# Fitting a nanobody to a helical face of CbpM

How does a binder cover greasy patches that lie right beside charged side chains? The putative chaperone-modulator protein CbpM of *Legionella geestiana* poses this problem on a mostly helical surface, where phenylalanines, isoleucines and leucines sit among arginines and acids. The binder is a 124-residue nanobody, numbered sequentially along its chain rather than by an antibody scheme. All structures and binding outcomes here are computed, and none has been measured.

Target sequence: MKDEQNTLTGEQYFSLTLTEVCGSFGVTNSVILEMVEEGIVNAGTGQASEWVFDAIAITRIRTALHLHRDLGVNWAGAALALELLEELRIMRRQMSNPG

Starting nanobody: DVQLVESGGGLVHPGGSLRLSCAASGRTSDDDTFGWFRQAPGKDREFVAAIFWSDGFTYYADSVQGRFTISRDNDKNSVYLQMNSLKPEDTAVYYCAAAGLYGPLQSVSDVDYWGRGTQVTVSS

The two are predicted to dock like this:
Amino acid sequence: MKDEQNTLTGEQYFSLTLTEVCGSFGVTNSVILEMVEEGIVNAGTGQASEWVFDAIAITRIRTALHLHRDLGVNWAGAALALELLEELRIMRRQMSNPG
Amino acid sequence: DVQLVESGGGLVHPGGSLRLSCAASGRTSDDDTFGWFRQAPGKDREFVAAIFWSDGFTYYADSVQGRFTISRDNDKNSVYLQMNSLKPEDTAVYYCAAAGLYGPLQSVSDVDYWGRGTQVTVSS
């Protein structure tokens, strides 16, 4: 990301703590920890109490929950599906914007 | 393909309220994320708010948190942005946006489909 477009200072981005994520999605800490272990979301370094989750992380968590709860996909399968969805989005954009 | 048509922009006094509408048509899916971006004069287009179509989960840019509310109407295939406590800094062209395949909405590069935009002006 260019520093001028997203300055390293002065801008605030949407983020949630682990506690806020759990409250927002109605899940336990252990569910989020499983997602981190499976590579569904990156939580950063340090203790779990210091983790923050941006919009990309929130989207991945929400999508994994949808796959798990509504389609019966286990967490490893959800991690694979997220990777494939990202590849598909990239391919679609390349086909739409071949420049 | 998805077509997005915004309406509801206008001139409003500081502290006032305005409600934007975005009608979606074409091939829409529960996998879609809808949202709003805005572009103020002389600035880059920036994220405002997003909603997952499937369950209505929402998230907001810090600058509008607590003042703006994004919502949906499944029957009308529409997304709304209720803007309260408007400030002159909210003056911008507001664009409806969508991302498919469970894509996030956070930056311009995330967006698959754009609306044409609607002008919001907050002036005393």

Each variant is built on the working design, the best so far, and compared with it.

## The CDR2 and CDR3 contacts

Phe57Trp/Tyr102His/Pro104Trp edits three binder contacts. In CDR2, Phe57 packs on the target's Ser24, Phe25 and Ile58; in CDR3, Tyr102 rests on target Thr63, and Pro104 on target Ile56 and Thr59. Predicted binding comes out far weaker. No reliable pose emerges, so crowding by the tryptophans is only a guess.

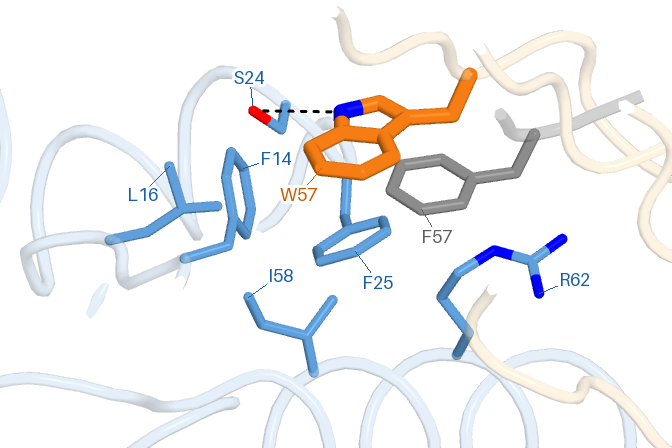
Phe57Trp near target Ser24, Phe25 and Ile58, with the old side chain gray, the new one orange and target residues blue. Each close-up shows one of several predicted models, with close polar atoms joined by dashes; the text follows the consensus of the predictions, so the two can differ.

Phe52Gln/Gln106Glu replaces a CDR2 ring lying on target Thr59 and Arg62, and a CDR3 amide hydrogen-bonded to the backbone of target Ala55. The binder is predicted to hold less firmly. Its placement is uncertain, though glutamate could not donate the hydrogen bond that glutamine can.

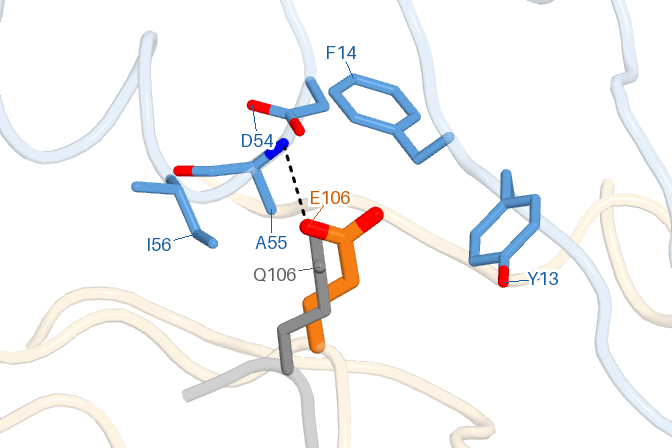
Gln106Glu near target Tyr13, Asp54 and Ala55.

Leu101Ser/Asp110Gly changes CDR3, where Leu101 packs on target Leu88, Arg89 and Arg92, and Asp110 has a backbone hydrogen bond with target Arg93. With these edits in place, modelled binding is weaker. There is no dependable pose, but lost nonpolar surface and a looser loop are plausible causes.

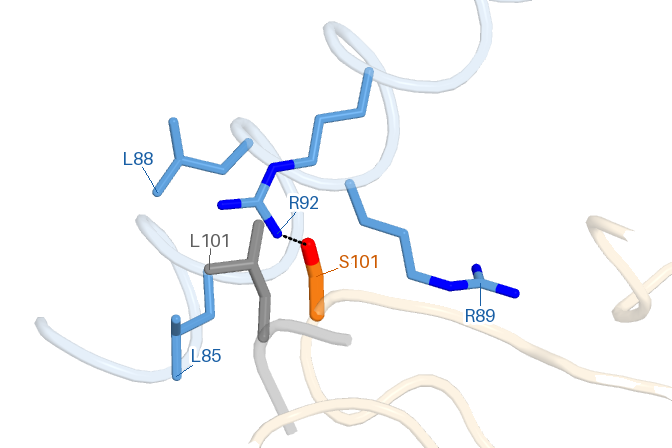
Leu101Ser near target Leu88, Arg89 and Arg92.

Consider Phe52Ser/Tyr59Phe/Tyr102Met, which revisits binder positions 52 and 102 and edits Tyr59, a ring on target Phe14 and Ala55. It tends to leave predicted binding alone, and the starting design stays. Ser52 hydrogen-bonds to target Arg62, while Phe59 adds target Ile58 and Met102 adds target Leu85. These gains may offset the missing ring at 52.

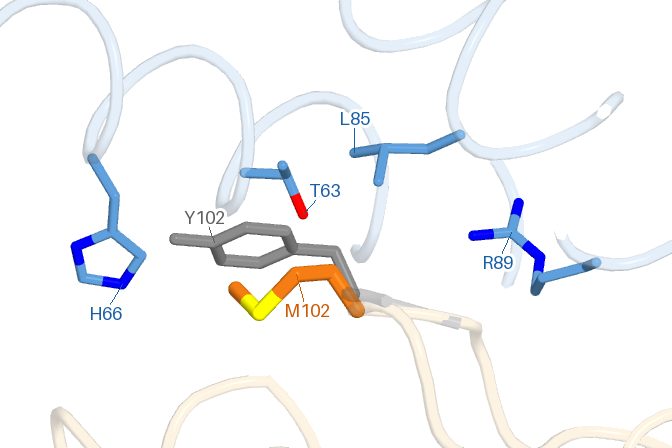
Tyr102Met near target Thr63 and Leu85.

## Along the central helix and at its edges

Ser54Tyr/Tyr102Ile/Pro104Ala edits a CDR2 serine with no steady contact, along with the CDR3 residues on target Thr63, Ile56 and Thr59. Predicted binding comes out stronger, and this becomes the working design. Tyr54 packs on target His66 and hydrogen-bonds to target Asp70. Ile102 spans target Thr63, Leu85 and Glu86, and Ala104 sits on target Ala55 and Ile56. Broader packing probably helps, though no single edit can be credited.

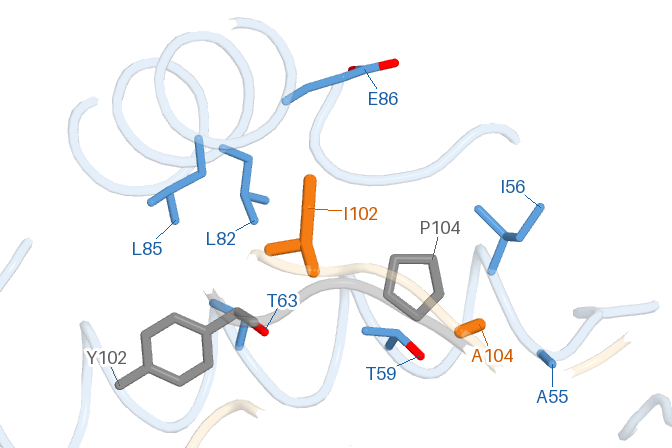
Tyr102Ile and Pro104Ala near target Ala55, Ile56, Thr63, Leu85 and Glu86.

Thr28Ile/Ala99Val/Gln106Ala changes a CDR1 residue with no steady contact, an alanine grazing target Arg89, and the glutamine now on target Tyr13 and Ala55. The modelled binder holds more firmly, and all three edits carry forward. The new side chains make little or no contact, so they do not explain the gain directly. The effect may be indirect, since the binder's Phe52 now reaches target Phe25 and its Tyr54 reaches target Arg62.

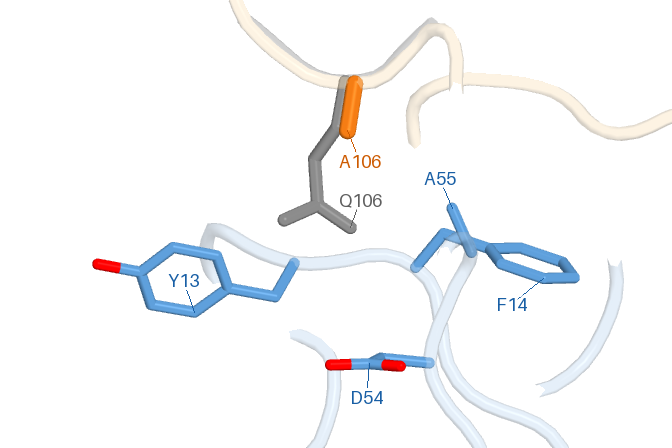
Gln106Ala near target Tyr13 and Ala55.

## The aromatic patch and the inner loops

Phe52Leu/Tyr59Ser removes two binder rings, one on target Phe25, Ile58, Thr59 and Arg62, the other on target Phe14 and Ala55. With both edits in place, predicted binding is far weaker. The pose shifts: both new residues lie on target Phe14, and the binder's Trp53 takes over much of the old Phe52 site. The rings may together have set the binder's position.

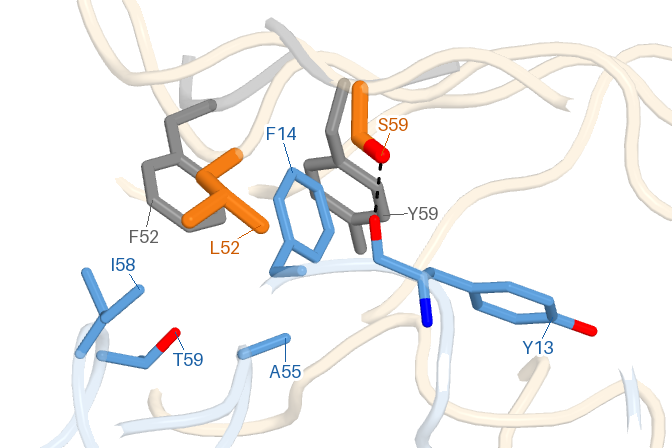
Phe52Leu and Tyr59Ser near target Phe14, Ala55 and Ile58, with the old binder laid onto the new pose.

Consider Phe52Leu/Asp55Leu/Asp110Gln. Besides Phe52, it edits the binder's Asp55, which skims target Phe25, and Asp110, which has backbone hydrogen bonds with target Arg89 and Arg93. It worsens predicted binding greatly. The pose moves again, and although Leu55 packs on target Ser24 and Phe25, Leu52 makes only glancing contact. Leucine may be a poor substitute for the flat ring, but neither variant isolates it.

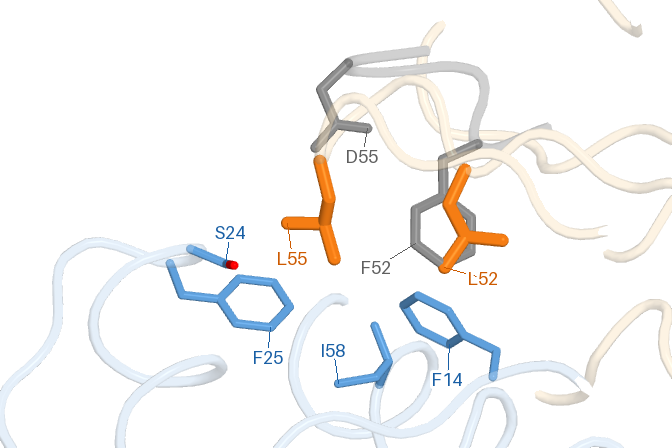
Phe52Leu and Asp55Leu near target Phe14, Ser24 and Phe25, with the old binder laid onto the new pose.

Phe52Tyr/Tyr54Ser/Ile102Asn alters the same ring, the tyrosine on target Arg62, His66 and Asp70, and the isoleucine on target Thr63, Leu85 and Glu86. Computed binding comes out weaker. In a shifted pose, Tyr52 and Ser54 hydrogen-bond to target Thr59 and Arg62 respectively, while Asn102 keeps only target Thr63. The new polar contacts apparently do not repay the lost packing.

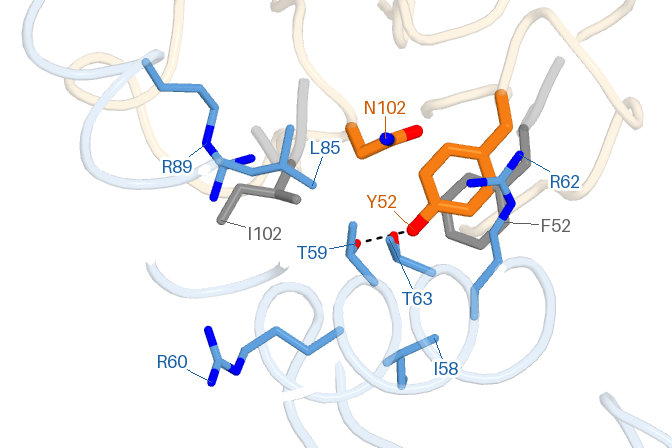
Ile102Asn and Phe52Tyr near target Thr59, Arg62, Thr63 and Leu85.

Asp30Tyr/Val99Leu enlarges two marginal binder residues, Asp30 beside target Arg62 and His66, and Val99 beside target Arg89. The binder is predicted to hold far less firmly. Leu99 packs on that arginine, but Tyr30 finds no steady partner, and the binder's Asp31, Phe52 and Tyr54 each lose a contact. The extra bulk may disturb neighbouring loops.

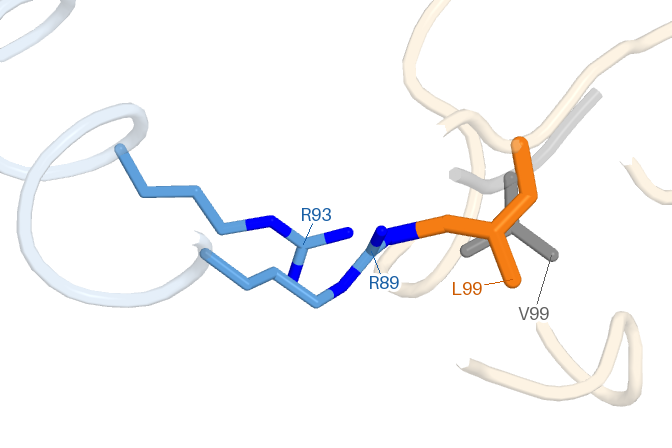
Val99Leu near target Arg89 and Arg93.

Tyr54Ser/Ile102Tyr restores two starting residues, replacing side chains that reach target His66 and Glu86 respectively. With these in place, modelled binding is weaker. Ser54 only hydrogen-bonds to target Arg62, Tyr102 misses target Glu86, and the binder's Phe52 slips off target Phe25 and Ile58. At least one of the replaced residues seems to support the wider fit.

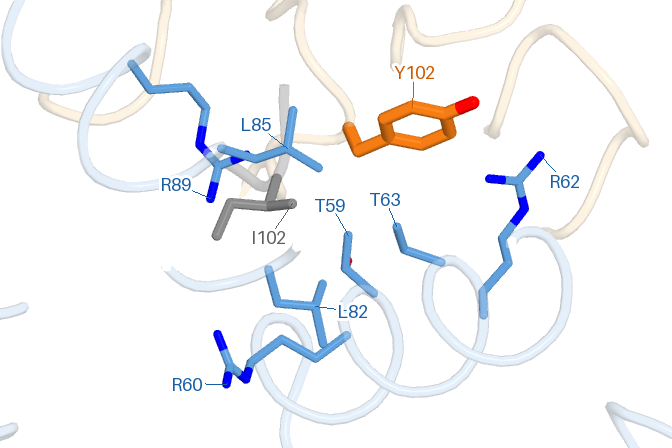
Ile102Tyr near target Thr63 and Leu85.

## Around the target's arginines and His66

Consider Asp31Tyr/Asp55Tyr/Ala106Phe. In CDR1, Asp31 forms a salt bridge with target Arg62 and a hydrogen bond with target His66; the binder's Asp55 and Ala106 merely brush target Phe25 and Ala55. The combination sharply worsens predicted binding. Without a trustworthy pose, the lost charge pair cannot be separated from the bulk of three new rings.

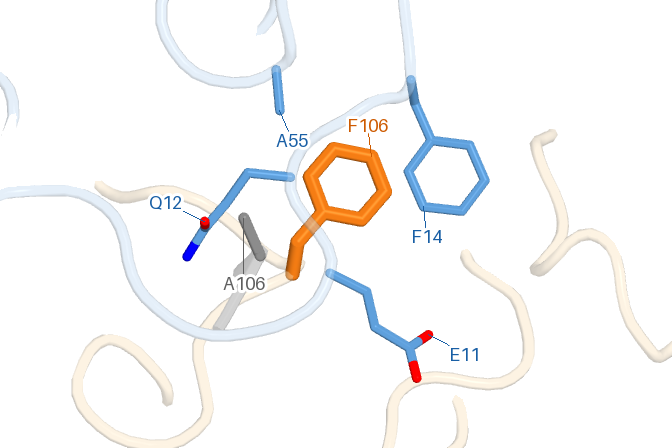
Ala106Phe near target Gln12, Phe14 and Ala55.

Asp31Gln/Phe52Asp edits the two binder residues that meet target Arg62 by charge and by packing. Predicted binding comes out far weaker, and no clear pose forms. Moving the acid to 52 probably puts a charge against target Phe25 and Ile58, a harsher change than the neutral serine tolerated earlier.

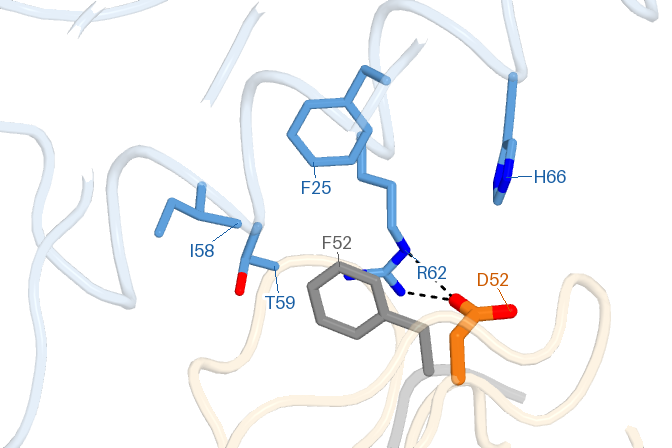
Phe52Asp near target Phe25, Ile58 and Arg62.

Gly100Pro/Leu101Ala changes a CDR3 glycine whose backbone hydrogen-bonds to target Arg89, and the leucine on target Leu88, Arg89 and Arg92. The modelled binder holds less firmly. Both replacements only graze that target arginine at 89. Proline constrains the backbone and alanine lacks leucine's reach, so either could be responsible.

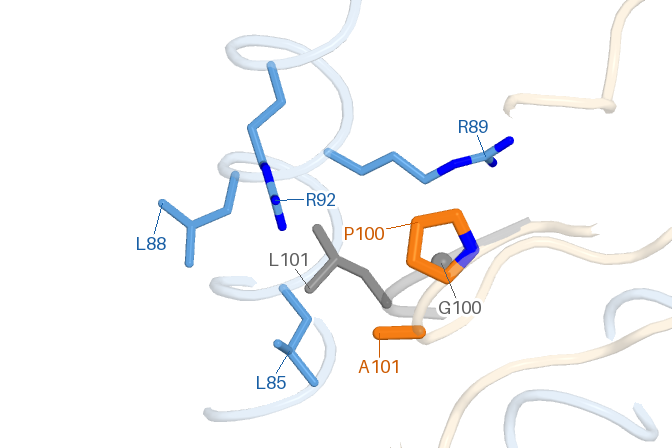
Leu101Ala and Gly100Pro near target Leu88, Arg89 and Arg92.

Asp31Leu/Tyr54Ile replaces two binder residues that both engage target Arg62 and His66. With these edits in place, predicted binding is weaker. Ile54 still packs on the histidine, but Leu31 has no steady contact. The binder's Asp55 picks up a salt bridge to the arginine, apparently without making up the loss.

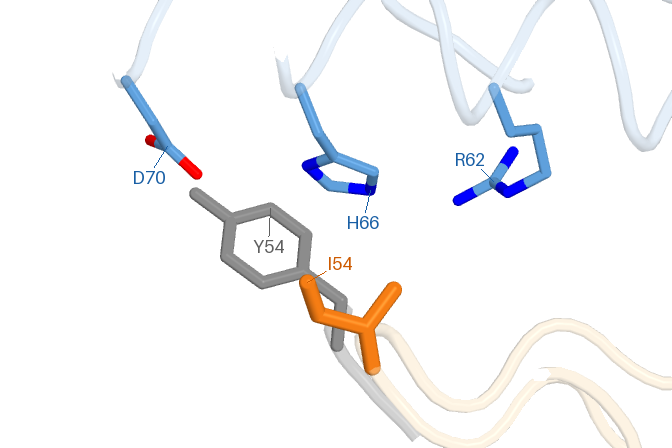
Tyr54Ile near target Arg62, His66 and Asp70.

Consider Tyr54Glu/Phe57Tyr, which edits the tyrosine bonded to target Asp70 and the ring on target Phe14, Ser24, Phe25 and Ile58. It greatly worsens computed binding. Glu54 pairs with target Arg62 but lies close to the like-charged Asp70, and Tyr57 loses both target phenylalanines. Repulsion and poorer packing may both contribute.

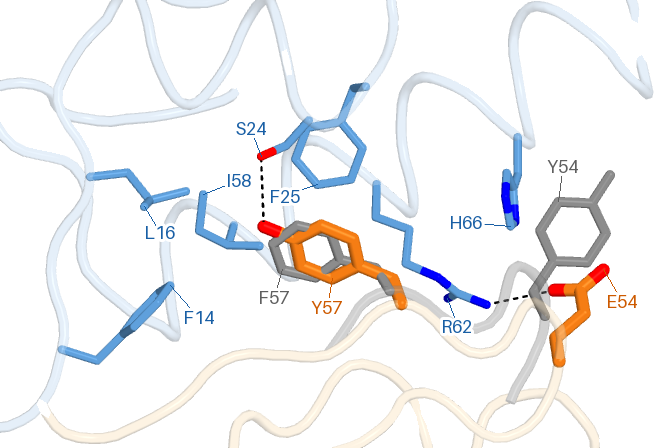
Phe57Tyr and Tyr54Glu near target Phe14, Phe25, Arg62 and His66.

Tyr54Ile/Leu105Met changes the tyrosine on target Arg62, His66 and Asp70, and a CDR3 leucine that skims target Ala55. Predicted binding comes out stronger, and both edits are kept. Ile54 packs on target Arg62 and His66, showing that the hydrogen bond to target Asp70 is dispensable here, while Met105 remains marginal. The contacts do not explain the gain. They do point to Asp31Leu as the likelier liability in the earlier variant with Ile54.

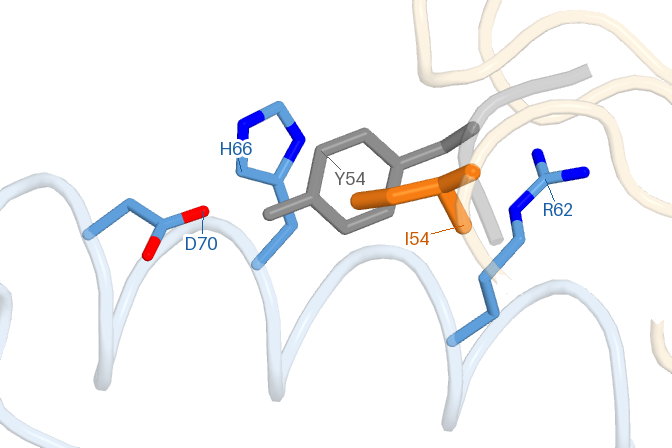
Tyr54Ile beside target Arg62, His66 and Asp70.

## The assembled interface

This last variant is the best overall, carrying Thr28Ile/Ser54Ile/Ala99Val/Tyr102Ile/Pro104Ala/Leu105Met/Gln106Ala relative to the start. Its predicted binding is far stronger than the starting design's, although the modelled interface is only moderately confident.

Final nanobody: DVQLVESGGGLVHPGGSLRLSCAASGRISDDDTFGWFRQAPGKDREFVAAIFWIDGFTYYADSVQGRFTISRDNDKNSVYLQMNSLKPEDTAVYYCAAVGLIGAMASVSDVDYWGRGTQVTVSS

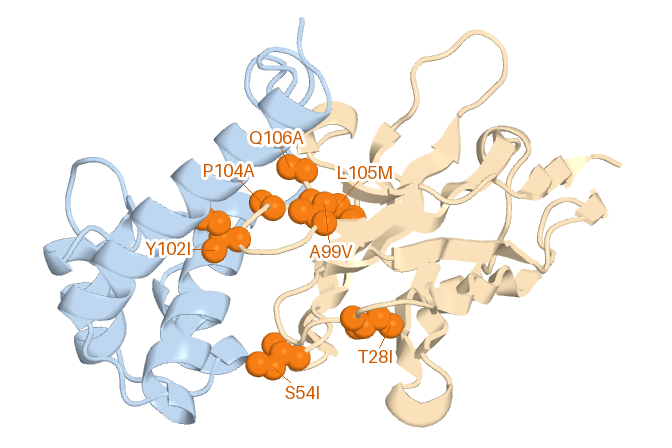
The final complex, with the target pale blue, the binder pale orange and side chains that differ from the start as orange spheres.

## What CbpM asks of a binder

The predictions favor aromatic cover for the target's Phe14, Phe25 and Ile58, supplied by the binder's Phe52, Phe57 and Tyr59. Around target Arg62 and His66, they favor an acid at binder position 31 and a sizeable uncharged side chain at 54.

In CDR3, they favor leucine at 101 against target Arg89, isoleucine at 102 across target Thr63, Leu82, Leu85 and Glu86, and small residues at 104 and 106 near target Ala55. The binder's Gly100 and Asp110 add backbone hydrogen bonds with target Arg89, and its Asp112 pairs with target Arg89 and Arg93.

They disfavor acids at binder positions 52 and 54, leucine at 52, replacing Phe57, shrinking Leu101 and adding large rings at marginal contacts. Every edit was made in combination with others, so these preferences remain inferences.